Target: Proteobacterial sortase system OmpA family protein, from unclassified Methylibium (the sequence may be one domain of it): MVKGVAAGKKAVISGYHDATGDPDKNVELAKQRALAVRDALKAAGVAEDKIELKKPEQLNAGDAAEARRVEVKLE
Starting binder, a nanobody numbered sequentially along its chain: EVQLVESGGGLVQPGGSLRLSCAASGRTFNIFLMGWYRQAPGKGRELVAGIFWYDGSTGYADSVKGRFTISRDNAKNTLYLQMNSLRPEDTAVYYCAFFLGSRRGGTIIFYDYWGQGTLVTVSS

Here is the predicted structure of the unmutated complex.
Amino acid sequence: MVKGVAAGKKAVISGYHDATGDPDKNVELAKQRALAVRDALKAAGVAEDKIELKKPEQLNAGDAAEARRVEVKLE
Amino acid sequence: EVQLVESGGGLVQPGGSLRLSCAASGRTFNIFLMGWYRQAPGKGRELVAGIFWYDGSTGYADSVKGRFTISRDNAKNTLYLQMNSLRPEDTAVYYCAFFLGSRRGGTIIFYDYWGQGTLVTVSS
């Protein structure tokens, strides 16, 4: 992933949450997940202009643990 | 399936040192990133230090560079944070986090695991 960004690709980060609990808290938790990954990439030397954060979204996964995740795509 | 237990927090005087430990148990396949995060009263959770599993590269928040050192013991599945020259501003709950990666085509999926937190108070 860090090597892919060094090759000119962009890291696109998406945080996700499940459908349970308070919707506002779930969106904030998904944002915090994405920011935790973004901060780690920055600390490892990934330039901020190579990192894009997408709006948090809900996954309709059957298992809540599967929905609580972060996805990173190299584009 | 991964359990993280932090230890080593406590009360310390400014200028002092503490060493935090994070013991991981359970299935730790495909670890991608390990890190220490902290949350001070009234603030969001912020990265303090991170280490990538594959190449061991490290990163630090600017506020702790030169004072804190992250390290790991792969045989013990333990992550450490050595904190030197502590300041009152370092007072926070410190959380250990492991990010396990799974690849699905061109996407890497991270599942985050967090410990319960260990309180560090820096005060006279």
């Amino acid at each position: 992933m860090v090597k892919g960004v060094a090759a000119g690709k962009k890291a696109v980060i998406s945080g996700y949450h499940d459908a349970t609990g308070d919707p506002d808290k779930n969106v904030e938790l998904a944002k915090q997940r994405a920011l935790a990954v973004r901060d780690a990439l920055k600390a490892a030397g990934v330039a901020e202009d190579k990192i894009e954060l997408k709006k948090p979204e809900q996954l309709n996964a059957g298992d809540a643990a599967e929905a609580r995740r972060v996805e990173v795509k190299l584009e | 399936e991964v359990q993280l237990v932090e230890s080593g927090g406590g009360l310390v005087q400014p200028g002092g040192s503490l060493r935090l430990s994070c013991a991981a148990s359970g299935r730790t396949f495909n670890i991608f990133l390990m890190g220490w995060y902290r949350q001070a009263p009234g603030k969001g959770r912020e990265l303090v230090a991170g280490i990538f599993w594959y190449d061991g590269s490290t990163g630090y928040a600017d506020s702790v560079k030169g004072r804190f050192t992250i390290s790991r013991d792969n045989a013990k599945n333990t992550l450490y944070l050595q904190m030197n020259s502590l300041r009152p501003e370092d007072t926070a709950v410190y959380y250990c986090a492991f990010f396990l990666g799974s690849r699905r085509g061109g996407t890497i999926i991270f599942y985050d695991y967090w410990g319960q937190g260990t309180l560090v108070t820096v005060s006279s």
The structures here were computed, and every reported effect on binding comes from a computational interface score, not from an experiment.

Given T107N, predicted binding of this binder to the target stayed level with the parent sequence, here the starting binder, which was kept. T107 sits in CDR3 and lay against target E71 and K73, in a strand. N107 kept K73 but lost E71. One small polar side chain had replaced another, which probably explains why little changed.

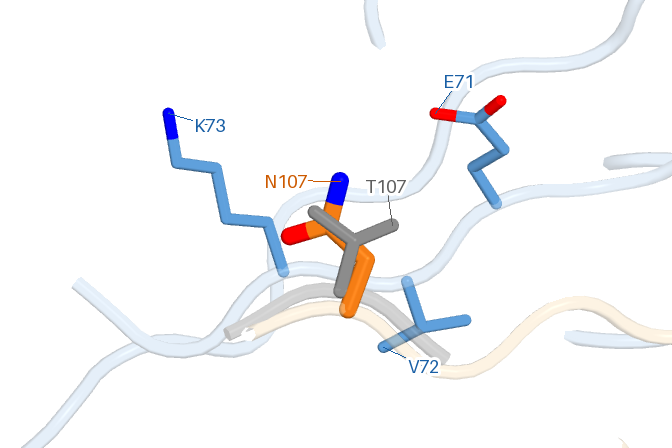
T107N in close-up, with the old side chain gray, the new one orange and target residues E71, V72 and K73 blue. In every panel, a dashed line is a polar contact in that particular model; the text follows the consensus of the predictions, so the two can differ.

Entry for the F110Y mutant, also in CDR3. Verdict: equivalent binder, as predicted, and the parent sequence stayed. F110 touched target M1 and V72, and its backbone was hydrogen-bonded to the backbone of V70. Y110 kept the V70 pairing and V72, gave up M1, and picked up V37, V70 and a side-chain hydrogen bond to the backbone of R33. Tyrosine is still a large aromatic, so the gains and losses plausibly cancelled.

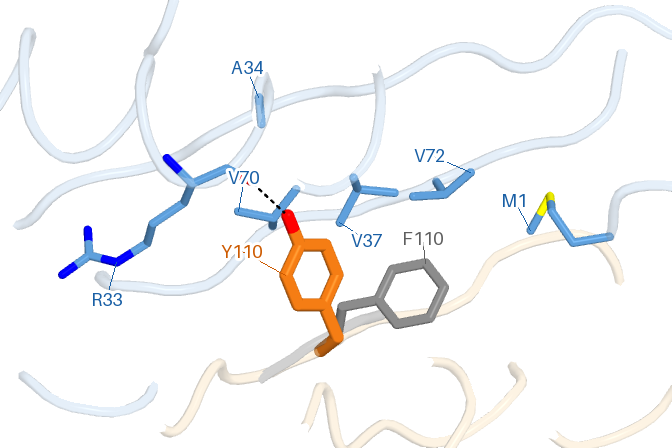
F110Y in close-up, with target residues M1, R33, A34, V37, V70 and V72.

With L33Q+F52R+F99W in this binder, predicted binding to the target went down plainly, and the parent sequence was kept. L33 (CDR1) had rested on target A40, F52 (CDR2) on V2 and A44, and F99 (CDR3) on A36 and V37. The mutant's modelled placement was too uncertain to read new contacts from. Two of the edits put polar or charged groups on greasy ground, a likely handicap, but the three were not separated.

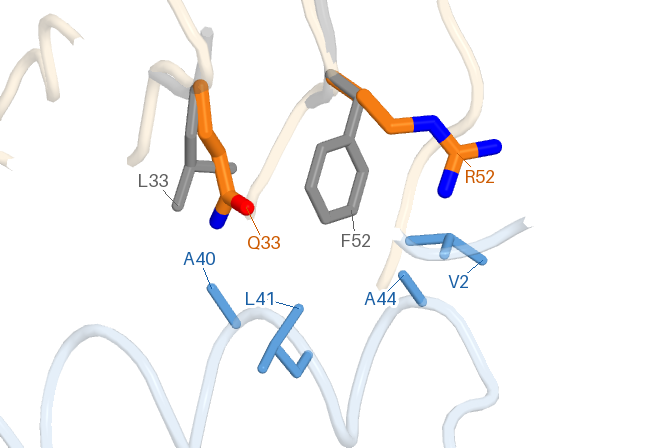
L33Q and F52R, with the mutant laid onto the earlier pose, near target residues V2, A40, L41 and A44.

Given G59N+T107I+I108K, predicted binding dropped plainly, so the parent sequence was kept. G59 (CDR2) had only grazed target A43 and A44. T107 lay on E71 and K73, while I108 covered M1 and paired backbone to backbone with V72. No reliable pose came out for the mutant. Lysine's charge in place of isoleucine beside M1 is a plausible cause, though any of the three edits could have contributed.

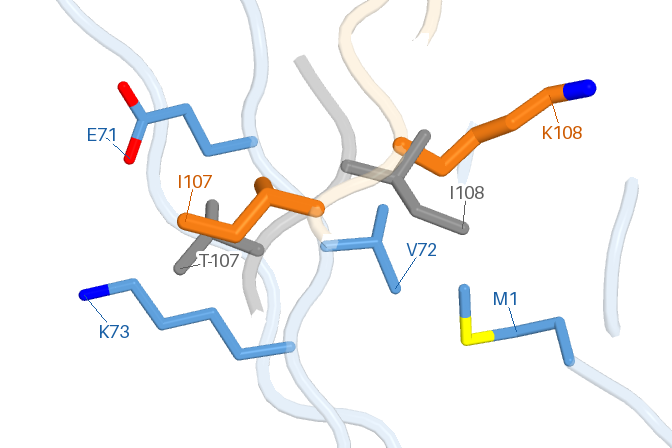
T107I and I108K in close-up, with target residues M1, E71, V72 and K73.

Entry for the L33Y+F99R+Y111W mutant. Verdict: impaired binder, by a plain predicted margin, and the parent sequence stayed. L33 had touched target A40 and F99 had touched A36 and V37, while Y111 (CDR3) hydrogen-bonded to E66 and leaned on R69. The new contacts could not be modelled dependably. Arginine brought a charge to the hydrophobic patch under F99, which may have hurt, but the edits were tested only together.

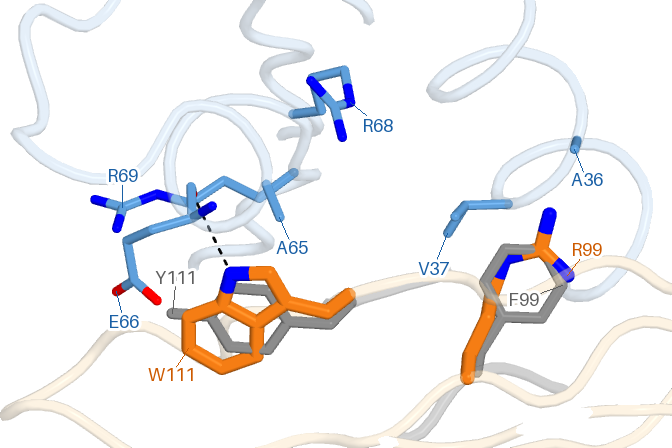
F99R and Y111W in close-up, with target residues A36, V37, A65, E66, R68 and R69.

With L33S+G59L in this binder, predicted binding to the target went down plainly, and the parent sequence remained. L33 had covered target A40, on a helix, and G59 had brushed A43 and A44 further along. The mutant gave no trustworthy placement. Serine is smaller and more polar than leucine, so lost hydrophobic contact is a fair guess, with leucine at 59 not ruled out as a cause.

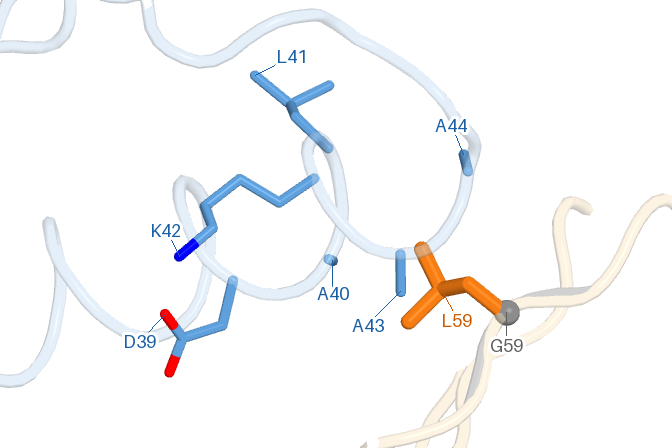
G59L, with the mutant laid onto the earlier pose, near target residues D39, A40, L41, K42, A43 and A44.

Given G59D+Y111T, predicted binding stayed level, and the parent sequence was kept. D59 settled against target A43, which G59 had only grazed. T111 lost the hydrogen bond to E66 and the contact with R69, keeping no more than a light touch on R68. The shorter threonine probably reached less of the target. Either neither edit mattered much or one offset the other.

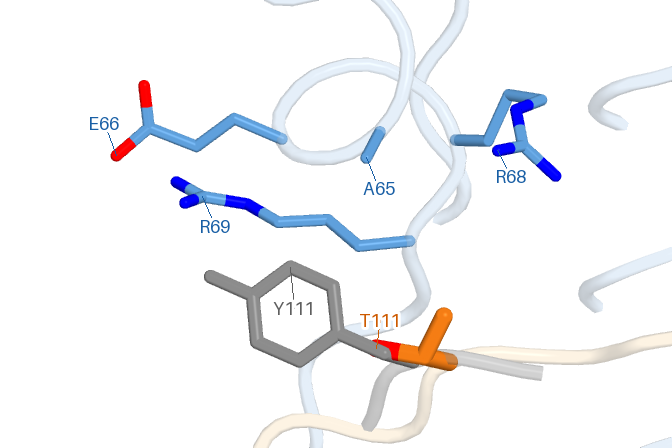
Y111T in close-up, with target residues A65, E66, R68 and R69.

Entry for the F52L mutant. Verdict: impaired binder, a plain predicted loss, and the parent sequence stayed. F52 had sat on target V2 and A44, and L52 could not be placed with any certainty. This was a single edit, so the loss belongs to position 52. Leucine is hydrophobic too, but smaller and not aromatic, and probably filled the site less well.

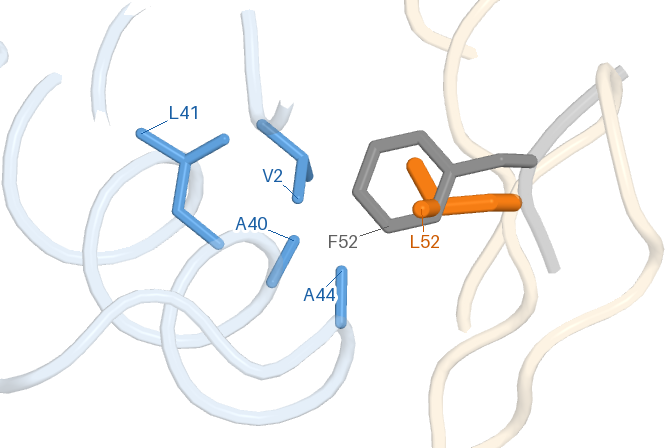
F52L in close-up, with target residues V2, A40, L41 and A44.

With L33T+D112E in this binder, predicted binding to the target went down plainly, and the parent sequence was kept. L33 had touched target A40, and D112, late in CDR3, formed a salt bridge with R33. The mutant's contacts could not be resolved. Glutamate keeps the negative charge but is longer, so the salt bridge may have fitted less well. The more polar threonine may equally be to blame.

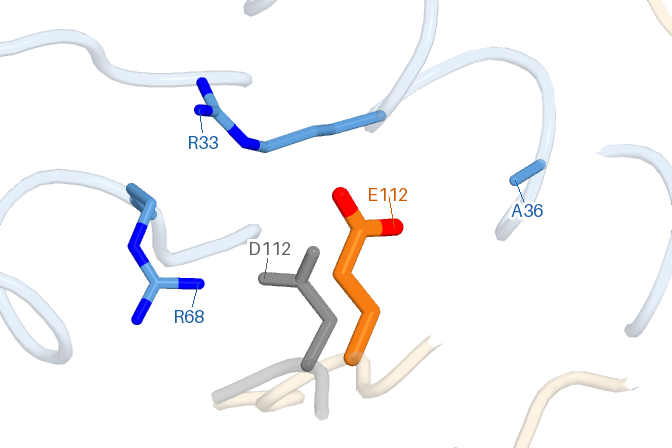
D112E in close-up, with target residues R33, A36 and R68.

Given T58A+G106N+Y111K, predicted binding rose by a large margin, and all three edits were carried into a new parent sequence. T58 (CDR2) had merely grazed target A43, and A58 had no steady contact. At 106 in CDR3, asparagine gained a backbone pairing with L74 and a side-chain hydrogen bond to the L74 backbone. K111 gave up the E66 and R69 contacts for a side-chain hydrogen bond to the backbone of R68. The new polar contacts probably helped, but the trial didn't show which edit mattered.

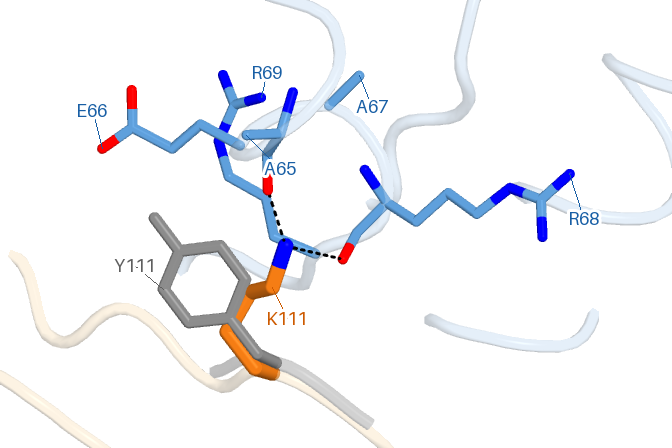
Y111K in close-up, with target residues A65, E66, A67, R68 and R69.

Entry for the D55S mutant. Verdict: improved binder, a plain predicted gain, and the edit joined the parent sequence. Position 55, in CDR2, had no steady target contact before or after. Elsewhere L33 and F52 each gained target L41, and L47, in the framework, gained A40. These extra hydrophobic contacts fit the gain, but the contacts don't explain how the edit at 55 produced them.

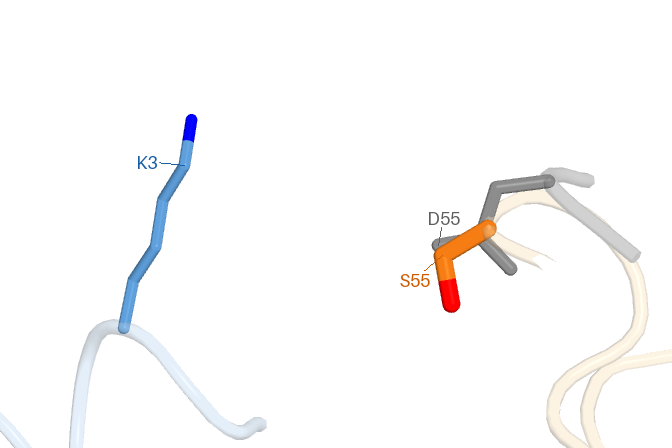
D55S in close-up, with target residue K3.

With L33K in this binder, predicted binding to the target went down by a large margin, and the parent sequence was kept. L33 had rested on target A40 and L41, whereas K33 held no steady contact and the whole binder shifted. Y37 lost its contacts with A36, including a hydrogen bond to its backbone, and L47 lost D39. F32 gained A40 and K111 gained E66, without making up the loss. A charged side chain was probably a poor fit for this hydrophobic spot.

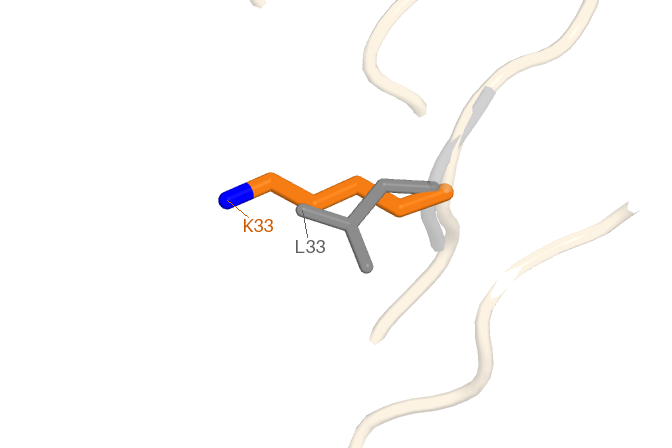
L33K, with the old binder laid onto the new pose and no target residue close enough to be drawn.

Given G50R+T107P, predicted binding dropped by a large margin, and the parent sequence stayed. G50 (CDR2) had just skimmed target A43 and A44, while T107 lay on E71 and K73. Neither new side chain could be placed reliably. Arginine is far bulkier than glycine and proline is rigid, so either edit could have disturbed the fit.

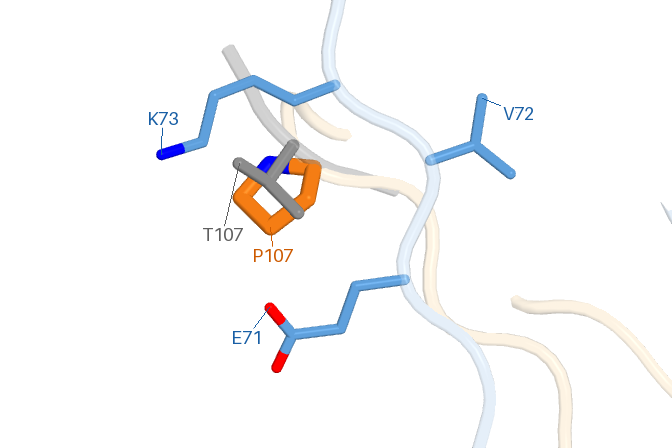
T107P in close-up, with target residues E71, V72 and K73.

Entry for the Y54D+F110L mutant. Verdict: improved binder, a plain predicted gain, and both edits entered the parent sequence. Position 54, in CDR2, had no steady target contact with either residue. L110 kept target V37 and the backbone pairing with V70, but lost V72. Around it, F32 gained V2 and F52 gained M1, while I108 lost M1. Leucine probably sufficed because it is still hydrophobic, but the share of each edit is unknown.

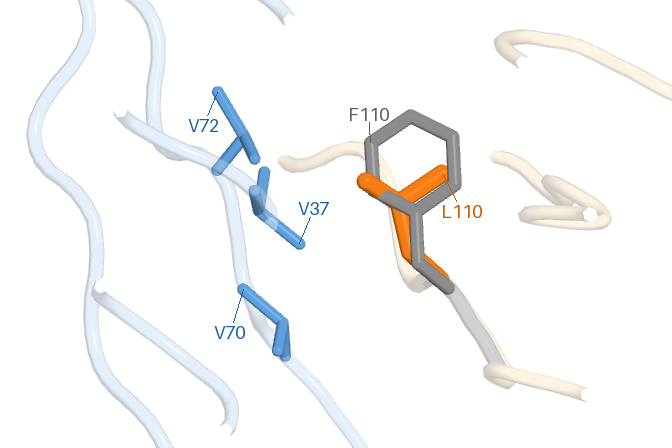
F110L in close-up, with target residues V37, V70 and V72.

With F52W+T107Y+D112Y in this binder, predicted binding to the target went down by a large margin, and the parent sequence was kept. F52 had by then reached target M1, L41, A44 and V46. T107 lay on E71 and K73, and D112 held its salt bridge with R33. None of the replacements had a dependable position. Tyrosine at 112 cannot form that salt bridge, a likely cost, though the two larger aromatics may also have hurt.

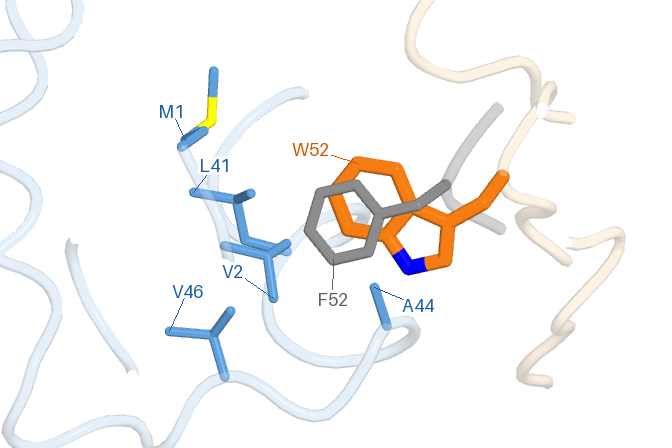
F52W in close-up, with target residues M1, V2, L41, A44 and V46.

Given N106Y, predicted binding stayed level, and the parent sequence was kept. Y106 kept the backbone pairing with target L74 that N106 had made, and I108 regained M1. Since that pairing does not depend on a particular side chain, its survival probably explains the tie.

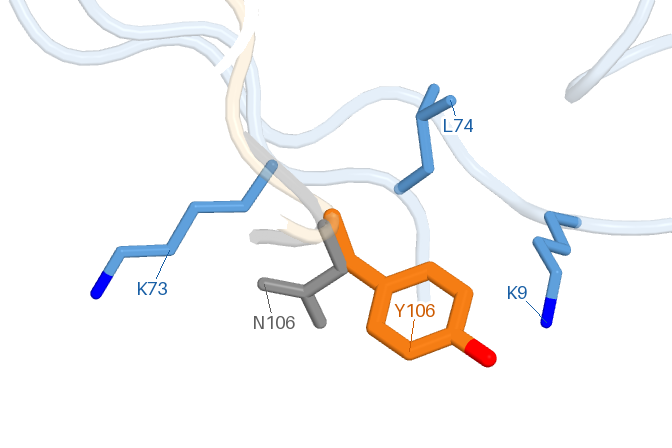
N106Y in close-up, with target residues K9, K73 and L74.

Entry for the N106G+K111Y mutant. Verdict: impaired binder, by a large predicted margin, and the parent sequence stayed. G106 lost the backbone pairing with target L74 and only skimmed V72, K73 and L74. Y111 swapped the hydrogen bond to the R68 backbone for one to E66, with contact on R69. R104 ended up near R69, two positive charges together, and F52 lost M1. The lost pairing and the repulsion may both have counted, but the edits were not tried apart.

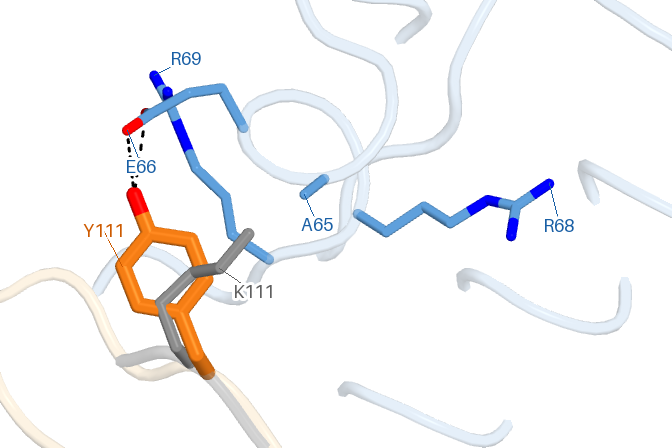
K111Y in close-up, with target residues A65, E66, R68 and R69.

The overall best was the Y54D+F110L mutant, which also carried T58A, G106N, Y111K and D55S. It was predicted to bind far better than the starting binder.

Final binder: EVQLVESGGGLVQPGGSLRLSCAASGRTFNIFLMGWYRQAPGKGRELVAGIFWDSGSAGYADSVKGRFTISRDNAKNTLYLQMNSLRPEDTAVYYCAFFLGSRRGNTIILKDYWGQGTLVTVSS

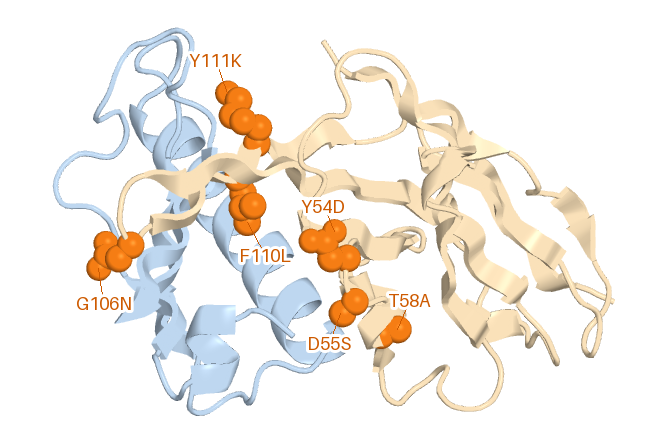
The whole final complex, with the target pale blue, the binder pale orange and the side chains that differ from the start as orange spheres.

The predictions favor a hydrophobic core with polar contacts around it. Position 33 should stay leucine, facing target A40 and L41. Lysine failed there alone, and glutamine, serine, threonine and tyrosine failed in company. Position 52 favors phenylalanine, since leucine alone was worse and tryptophan and arginine sat in losing groups. F99, on A36 and V37, is best left alone, though its replacements were never isolated.

In CDR3, the backbone pairings with L74, V72 and V70 look worth keeping. Position 106 took asparagine or tyrosine, while glycine fared badly alongside K111Y. Position 110 accepted tyrosine, and leucine alongside Y54D. Position 107 took asparagine, but isoleucine, proline and tyrosine appeared only in losing groups. Lysine at 111 belonged to the best design, although threonine there, with G59D, cost nothing visible. D112 is best kept for its salt bridge with R33.

What to avoid is charge at 33 and, more tentatively, bulk at 50. Positions without contacts still deserve a look, as D55S alone was predicted to help.